The binder, an antibody Fv, covers an exposed loop, parts of two helices and a short stretch of strand on a DUF4649 family protein from Streptococcus thoraltensis. All structures and binding outcomes here come from computation, not from experiment.

Target sequence: MLIITYLNDVKQEKEISYESYDAYRQAQMACMVGISDHFPVIKVLYKGEEIDYSGNFGNLFYALDKKI

Starting design: VH: EVQLVESGGGLVQPGGSLRLSCAASGYSLYYKHVHWVRQAPGKGLEWVGMIFPYFSFTRFNPNFKDRFTISADTSKNTAYLQMNSLRAEDTAVYYCATLDSSTRSFLYWGQGTLVTVSS VL: DIQMTQSPSSLSASVGDRVTITCKSSQSLYSKDVEVNFLAWYQQKPGKAPKLLIYWASSLQSGVPSRFSGSGSGTDFTLTISSLQPEDFATYYCQQGVTLPLTFGQGTKVEIK

Co-folded model of the target and the binder:
């Protein structure tokens, strides 16, 4: 389970979850995401553990490739 | 300014092969998805496939039955559509385009290149 | 695959008319996770590439005149041109962004009456 908390364009906290890291990768690689790359990420939980990340939603994809 | 320019279209006989190019400028192709969309004369739009060069990831419309492949040469900032075993129904204008991941819509399009498959 | 069906296939209209075009999908285009419908509308003129008008069913793309609007949710969507202008005579396509292969409606040609 990968859970990503981000801020949308009106500064509301929103959450999106993926059943697995592979599901997240497939969505990103297929350009089938639905969330703007520039939205700030507040928190990332992977298998219940918080991953240290600071940046936007788009760059998270490349950061997780290095961490997981 | 983002620009996409297709090339390589022309007249080809059934069973032949043709490689189309999509030269990109104003951005790095390596970190962007590139899609191919075609339009037969007087007909609608059909998605052909895509490449995400960073991971060498591709997906294709199953209608093409492995006849088409997509590749990229990031040093030339260019994507390619290789078309094999061409048929008359492959006659179309072929566009390359960028899909925005957040909206899942095509914002930037090339001007297209015409492929004619005819005896 | 998600099938996209547009109505009508063509229409004739005069400058100043209100024009509506419908698009129906074989599956819901609504995403609960991101709370949008992945439905886009394009305008295409002869010899030109399509131009994006509307994304997320109702959001107007930058630089597109405000006389264009989109509405609908789930499986039923509408593109409206509130006061048709001479430059709006074109073919219009809807497109779903829910699943690959991405699919388009068959097009609606808007002609001068």
């Amino acid at each position: 389970m990968l859970i990503i908390t981000y801020l949308n364009d009106v500064k509301q906290e929103k959450e999106i979850s993926y059943e697995s890291y592979d599901a997240y990768r497939q969505a990103q690689m297929a350009c089938m995401v639905g969330i703007s790359d520039h939205f700030p990420v507040i928190k990332v939980l992977y298998k219940g553990e918080e991953i240290d990340y600071s940046g936007n939603f788009g760059n998270l994809f490349y950061a997780l490739d290095k961490k997981i | 300014e983002v620009q996409l320019v297709e090339s390589g279209g022309g007249l080809v006989q059934p069973g032949g092969s043709l490689r189309l190019s999509c030269a990109a400028s104003g951005y790095s192709l390596y970190y962007k998805h590139v899609h191919w969309v075609r339009q037969a004369p007087g007909k609608g739009l059909e998605w052909v496939g895509m490449i995400f060069p960073y991971f060498s990831f591709t997906r294709f419309n199953p209608n093409f039955k492995d006849r088409f492949t997509i590749s990229a040469d990031t040093s030339k900032n260019t994507a390619y559509l290789q078309m094999n075993s061409l048929r008359a129904e492959d006659t179309a204008v072929y566009y390359c385009a960028t899909l925005d991941s957040s909206t899942r819509s095509f914002l930037y399009w090339g001007q297209g290149t015409l492929v004619t498959v005819s005896s | 695959d998600i099938q996209m069906t547009q109505s009508p296939s063509s229409l004739s209209a005069s400058v100043g008319d209100r024009v509506t075009i419908t698009c129906k999908s074989s599956q819901s285009l609504y995403s609960k996770d991101v709370e949008v419908n992945f439905l886009a509308w394009y305008q295409q003129k002869p010899g030109k590439a399509p131009k994006l008008l509307i994304y997320w069913a109702s959001s107007l793309q930058s630089g597109v005149p405000s006389r264009f609007s989109g509405s609908g949710s789930g499986t039923d969507f509408t593109l409206t041109i509130s006061s048709l202008q001479p430059e709006d005579f074109a073919t219009y396509y809807c497109q779903q962004g829910v699943t690959l292969p991405l699919t388009f409606g068959q097009g609606t040609k808007v002609e001068i009456k």

Heavy- and light-chain residues carry the prefixes H: and L:, and target residues carry none. Numbering is sequential along each chain. Each variant is built on and compared with the reference, the best design so far, initially the starting design.

## Variant 1

H:Phe52Tyr alters a CDR-H2 ring lying against Met29, Phe61 and Tyr62, while L:Leu100Phe alters a CDR-L3 contact with Met32. The pair ranks lower. No reliable binding geometry emerges, and either replacement could be responsible.

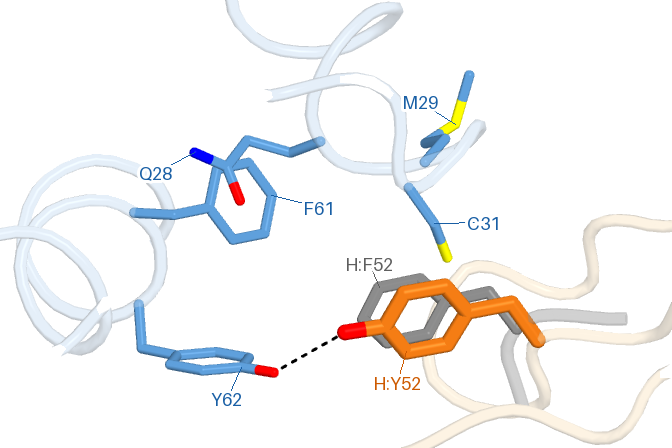
H:Phe52Tyr near Met29, Phe61 and Tyr62, with the old side chain gray, the new one orange and target residues blue. In every panel, a dashed line is a polar contact in that particular model; the text counts only contacts that most of the models share.

## Variant 2

H:Arg104Ile replaces a CDR-H3 arginine that contacts Met32 and hydrogen-bonds to the backbone of Met32 and Val33. Predicted binding is essentially unchanged, so the reference stands. Isoleucine keeps the Met32 contact, and new H:Ser101 interactions with Val33 may offset the lost bonds.

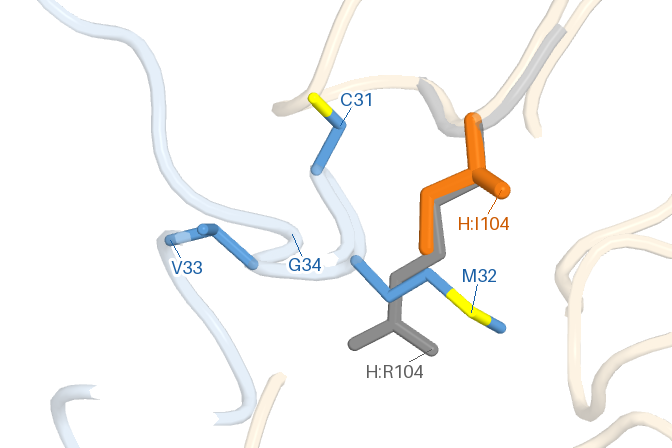
H:Arg104Ile beside Met32 and Val33.

## Variant 3

H:Phe52Trp enlarges the ring that meets Met29, Phe61 and Tyr62. It underperforms in silico. Its placement is uncertain, but alongside the tyrosine result it suggests a snug site with little tolerance for additions to phenylalanine.

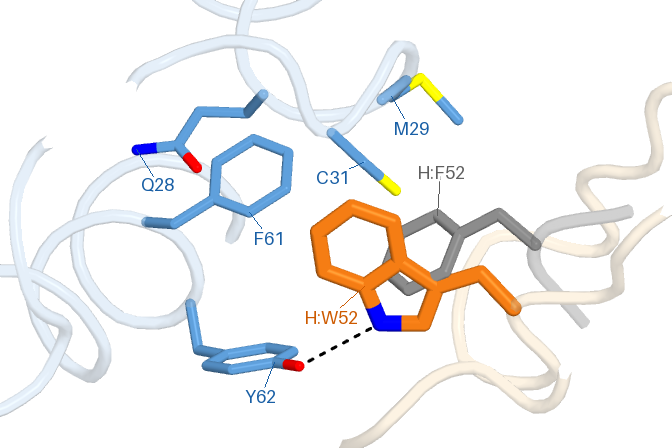
H:Phe52Trp among Met29, Phe61 and Tyr62.

## Variant 4

H:Ser102Asn changes a CDR-H3 serine that grazes Gly34, Ile35 and Ser36, and L:Phe38Thr removes a CDR-L1 ring from Gly34. Together they are predicted to impair binding. The complex is not reliably modelled; losing the flat cover over glycine is one possible cause.

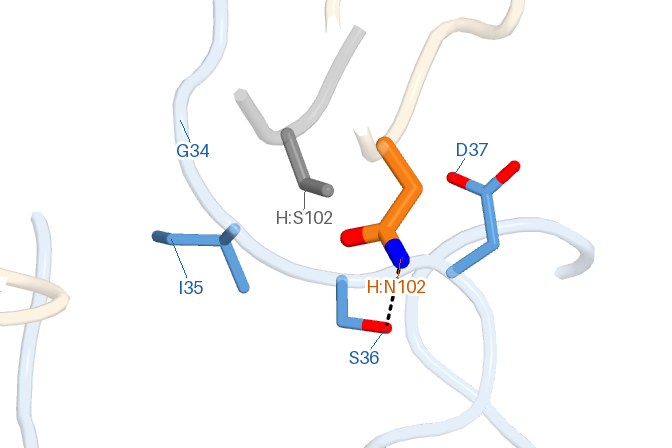
H:Ser102Asn near Gly34, Ile35 and Ser36.

## Variant 5

H:Ser102Trp acts alone on the same lightly engaged serine. This variant ranks higher and becomes the reference. The indole reaches Asp9, Ile35, Ser36 and Phe39, probably burying partly nonpolar surface that serine leaves open.

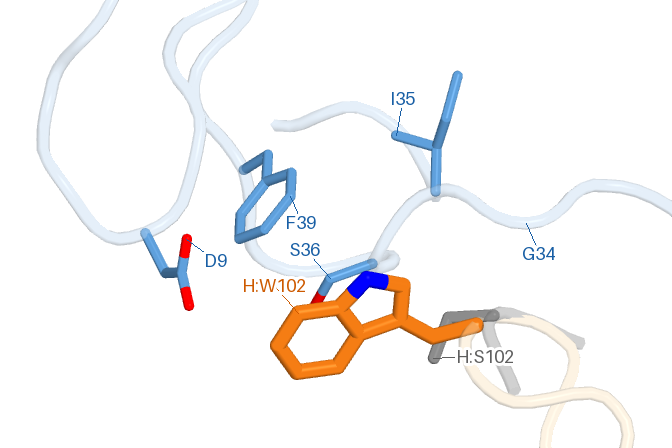
H:Ser102Trp with Asp9, Ile35, Ser36 and Phe39.

## Variant 6

H:Ser101Phe replaces a CDR-H3 serine that touches Cys31 and shares a backbone hydrogen bond with Gly34. The change is predicted to destabilize the complex severely. Without a dependable structure the cause is uncertain, though a rigid, nonpolar ring may fit poorly near Gln28 and Asp37.

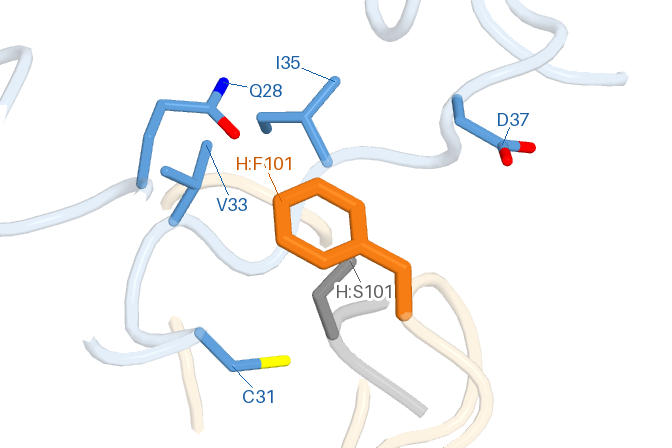
H:Ser101Phe near Gln28, Cys31 and Asp37.

## Variant 7

H:Phe55Glu puts an acid in place of a CDR-H2 ring contacting Met29, Phe61 and Asp65. L:Leu100Arg adds charge where leucine now only brushes Ala30 and Met32. The combination ranks far lower. Its geometry is unresolved; repulsion from Asp65 is plausible, but the light-chain arginine may also contribute.

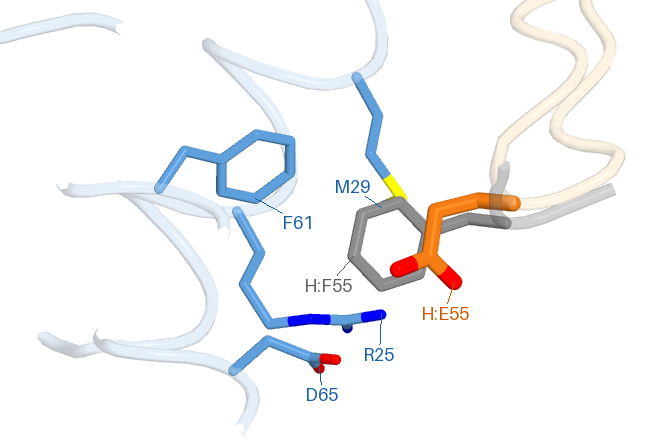
H:Phe55Glu near Arg25, Met29 and Asp65, with the variant superimposed on the earlier design's pose.

## Variant 8

H:Lys32Val removes a CDR-H1 salt bridge to Asp37, and H:Phe55Leu shrinks the side chain facing Met29, Phe61 and Asp65. The pair is predicted to diminish binding. No trustworthy pose results, so the lost charge pairing cannot be separated from the lost ring.

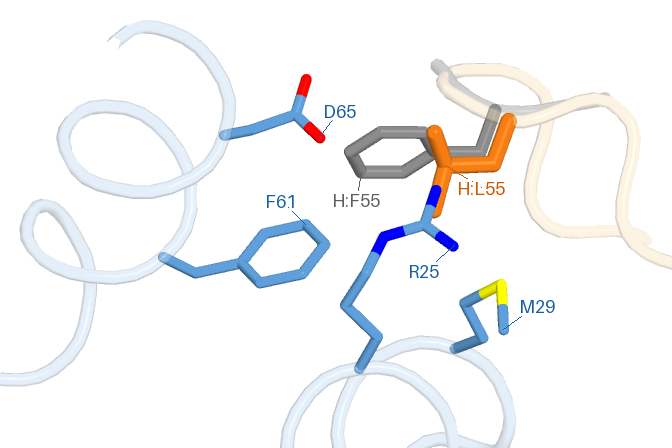
H:Phe55Leu near Met29, Phe61 and Asp65.

## Variant 9

H:Tyr31Arg replaces a CDR-H1 tyrosine that rests on Tyr62 and makes a backbone hydrogen bond to it. Arginine outperforms tyrosine in silico and is carried forward. It still lies against Tyr62, but the hydrogen bond disappears, as does the H:Ser101 contact with Cys31. A cation–aromatic interaction could help, although the contacts alone do not explain the gain.

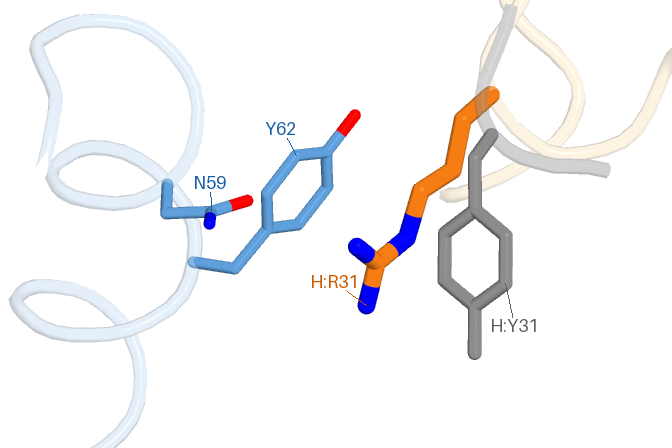
H:Tyr31Arg beside Asn59 and Tyr62.

## Variant 10

In CDR-H3, H:Leu99Met changes a contact with Cys31, and H:Ser101Arg changes the residue whose backbone bonds to Gly34. The pair is predicted to stabilize the complex, and both enter the reference.

Methionine retains the Cys31 contact. Arginine keeps the Gly34 bond, lies along Cys31, Val33 and Asp37, hydrogen-bonds to the Gln28 side chain and backbone, and forms a salt bridge with Asp37. Unlike phenylalanine, it offers a flexible stem and a polar tip, which probably suit this site, though its effect is not isolated.

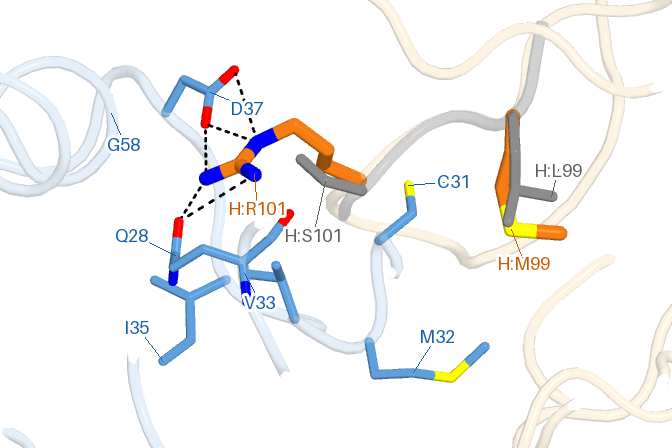
H:Ser101Arg and H:Leu99Met around Gln28, Cys31 and Asp37.

## Variant 11

H:Tyr54Asn removes a CDR-H2 ring from Tyr62. The variant ranks lower. Asparagine hardly reaches Tyr62, and H:Phe52 also loses touch with it. H:Arg101 fits less closely against Asp37, while H:Met50 gains a contact with Ala30. Reduced coverage of Tyr62 is the likely cost.

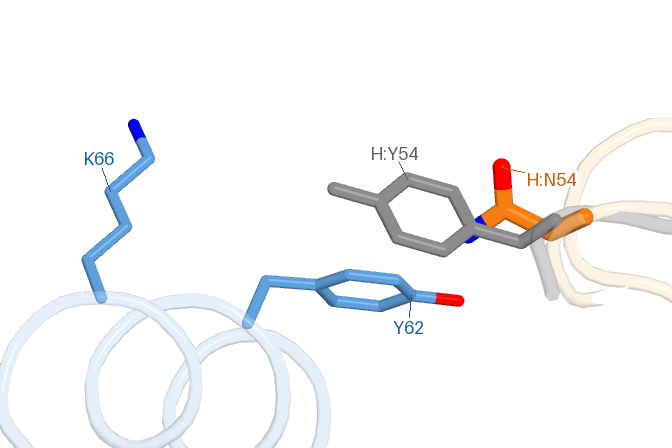
H:Tyr54Asn near Tyr62 and Lys66.

## Variant 12

H:Arg31Thr and H:Tyr54Phe alter neighbors of Tyr62, L:Phe38Ser removes the ring over Gly34, and L:Leu102Asn changes a marginal Met32 contact. The set is predicted to impair binding sharply. No credible arrangement is found, and no single cause can be assigned, although L:Phe38 is shortened here as in variant 4.

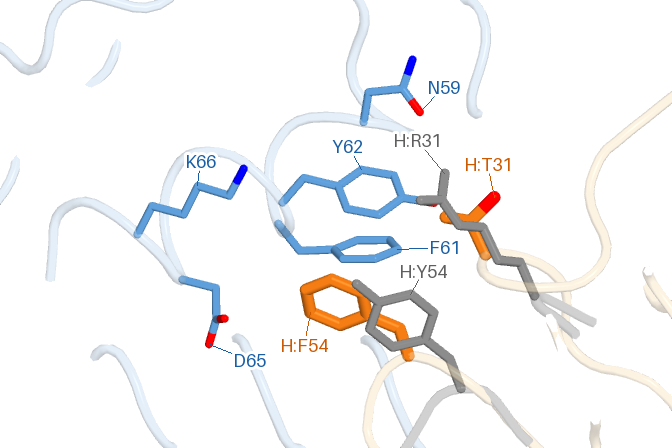
H:Tyr54Phe and H:Arg31Thr around Phe61, Tyr62 and Asp65.

## Variant 13

H:Phe55Arg replaces the ring facing Met29, Phe61 and Asp65. It comes with H:Ser105Thr, at a position lacking steady target contact, and L:Gly97Ala and L:Val98Phe, both at the fringe of Met32. The set is predicted to boost binding, and all four replacements are retained.

H:Arg55 keeps the Met29 contact and forms a salt bridge with Asp65, despite the nearby positive charge of Arg25. H:Tyr54 now meets Phe61 and hydrogen-bonds to Asp65, while H:Phe52 loses Tyr62 and H:Arg101 loses its bond to the Gln28 backbone. The other replacements add no contacts. Pairing with Asp65 is a plausible but unisolated explanation, consistent with the glutamate and leucine variants.

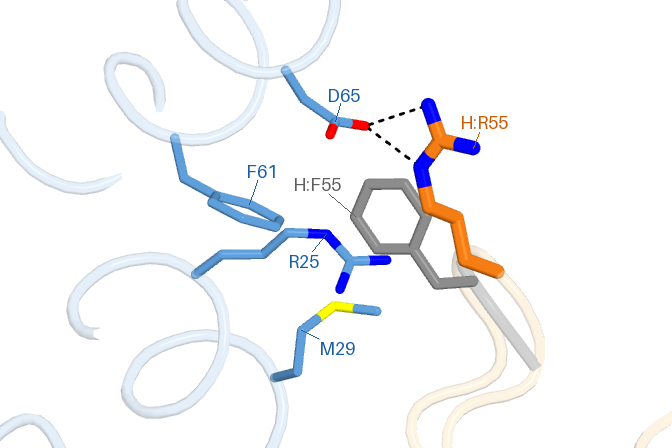
H:Phe55Arg with Arg25, Met29 and Asp65.

## Variant 14

L:Val34Ala trims a CDR-L1 contact with Ile35, and L:Leu102Ile reshapes a side chain that skims Met32. The pair underperforms in silico. Alanine meets Gly34 instead of Ile35, and that lost hydrophobic contact may outweigh gains elsewhere at Ile16, Gln28 and Ala30.

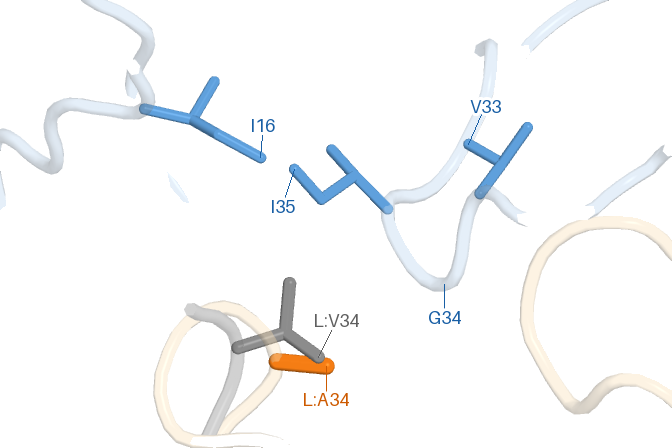
L:Val34Ala near Gly34 and Ile35.

## Variant 15

H:Arg104Asn shortens the residue that lies against Met32 and bonds to the Val33 backbone. The replacement is predicted to diminish binding. Asparagine makes only glancing contact with the loop from Cys31 to Gly34. Since isoleucine is tolerated in variant 2, nonpolar contact with Met32 seems more important than charge.

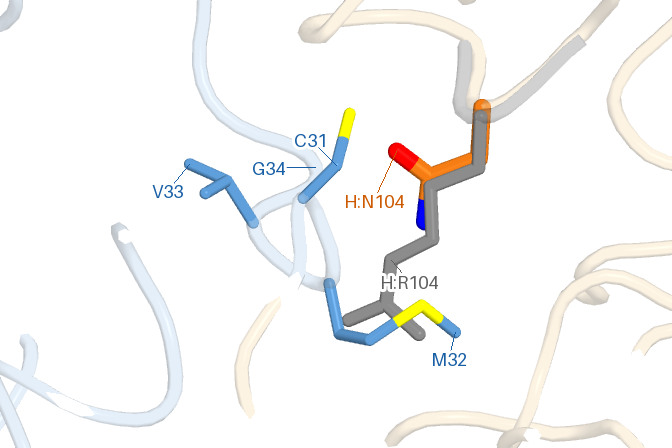
H:Arg104Asn beside the loop from Cys31 to Gly34.

## Variant 16

H:Tyr30Lys changes a CDR-H1 residue with no persistent target contact. It ranks level with the reference and is not adopted. Lysine also stays clear of the target, which probably explains the indifference.

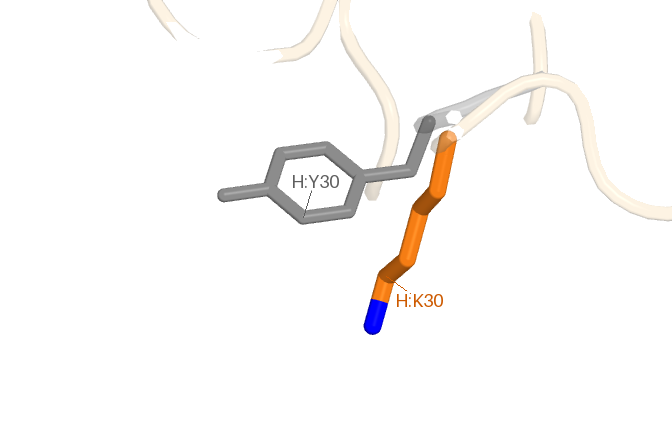
H:Tyr30Lys, with no target residue close enough to be drawn.

## Variant 17

H:Arg55Lys exchanges the basic residue that touches Met29 and pairs with Asp65 near Arg25. Predicted binding stays about the same, and arginine remains. Lysine preserves these interactions, and H:Tyr54 additionally reaches Met29, suggesting that either long cation serves.

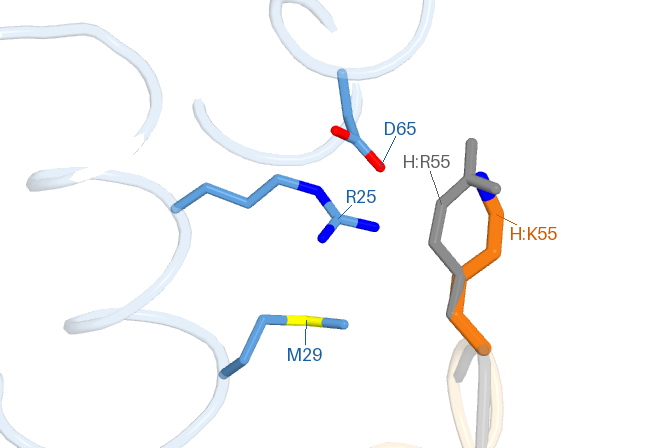
H:Arg55Lys with Arg25, Met29 and Asp65.

## The resulting design

Variant 13 is the best design overall, ranking far higher than the start with a confidently modelled interface. It carries H:Tyr31Arg, H:Phe55Arg, H:Leu99Met, H:Ser101Arg, H:Ser102Trp, H:Ser105Thr, L:Gly97Ala and L:Val98Phe.

Final design: VH: EVQLVESGGGLVQPGGSLRLSCAASGYSLYRKHVHWVRQAPGKGLEWVGMIFPYRSFTRFNPNFKDRFTISADTSKNTAYLQMNSLRAEDTAVYYCATMDRWTRTFLYWGQGTLVTVSS VL: DIQMTQSPSSLSASVGDRVTITCKSSQSLYSKDVEVNFLAWYQQKPGKAPKLLIYWASSLQSGVPSRFSGSGSGTDFTLTISSLQPEDFATYYCQQAFTLPLTFGQGTKVEIK

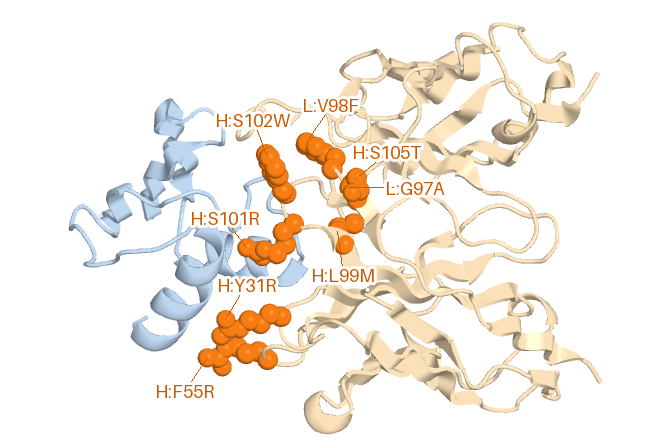
The whole final complex, with the target pale blue, the binder pale orange and side chains that differ from the start as orange spheres.

Along the target loop, the predictions favor a large aromatic at H:102 against Ile35 and Phe39, and arginine or isoleucine at H:104 against Met32. Combined replacements also support a flexible cation at H:101 for Gln28 and Asp37, a ring at L:38 over Gly34, and valine at L:34 against Ile35.

On the helices, they favor phenylalanine at H:52 against Met29 and Phe61, arginine at H:31 and tyrosine at H:54 around Tyr62, and probably arginine or lysine at H:55 opposite Asp65. The H:His33 bonds to the target backbone, the H:Arg59 bond to Gln26 and the L:Glu35 salt bridge to Lys14 persist but are untested.

The predictions disfavor tryptophan at H:52, phenylalanine at H:101 and asparagine at H:54 or H:104. Less certainly, they argue against an acid facing Asp65, removal of the H:Lys32 charge near Asp37, and smaller side chains over Gly34 and Ile35.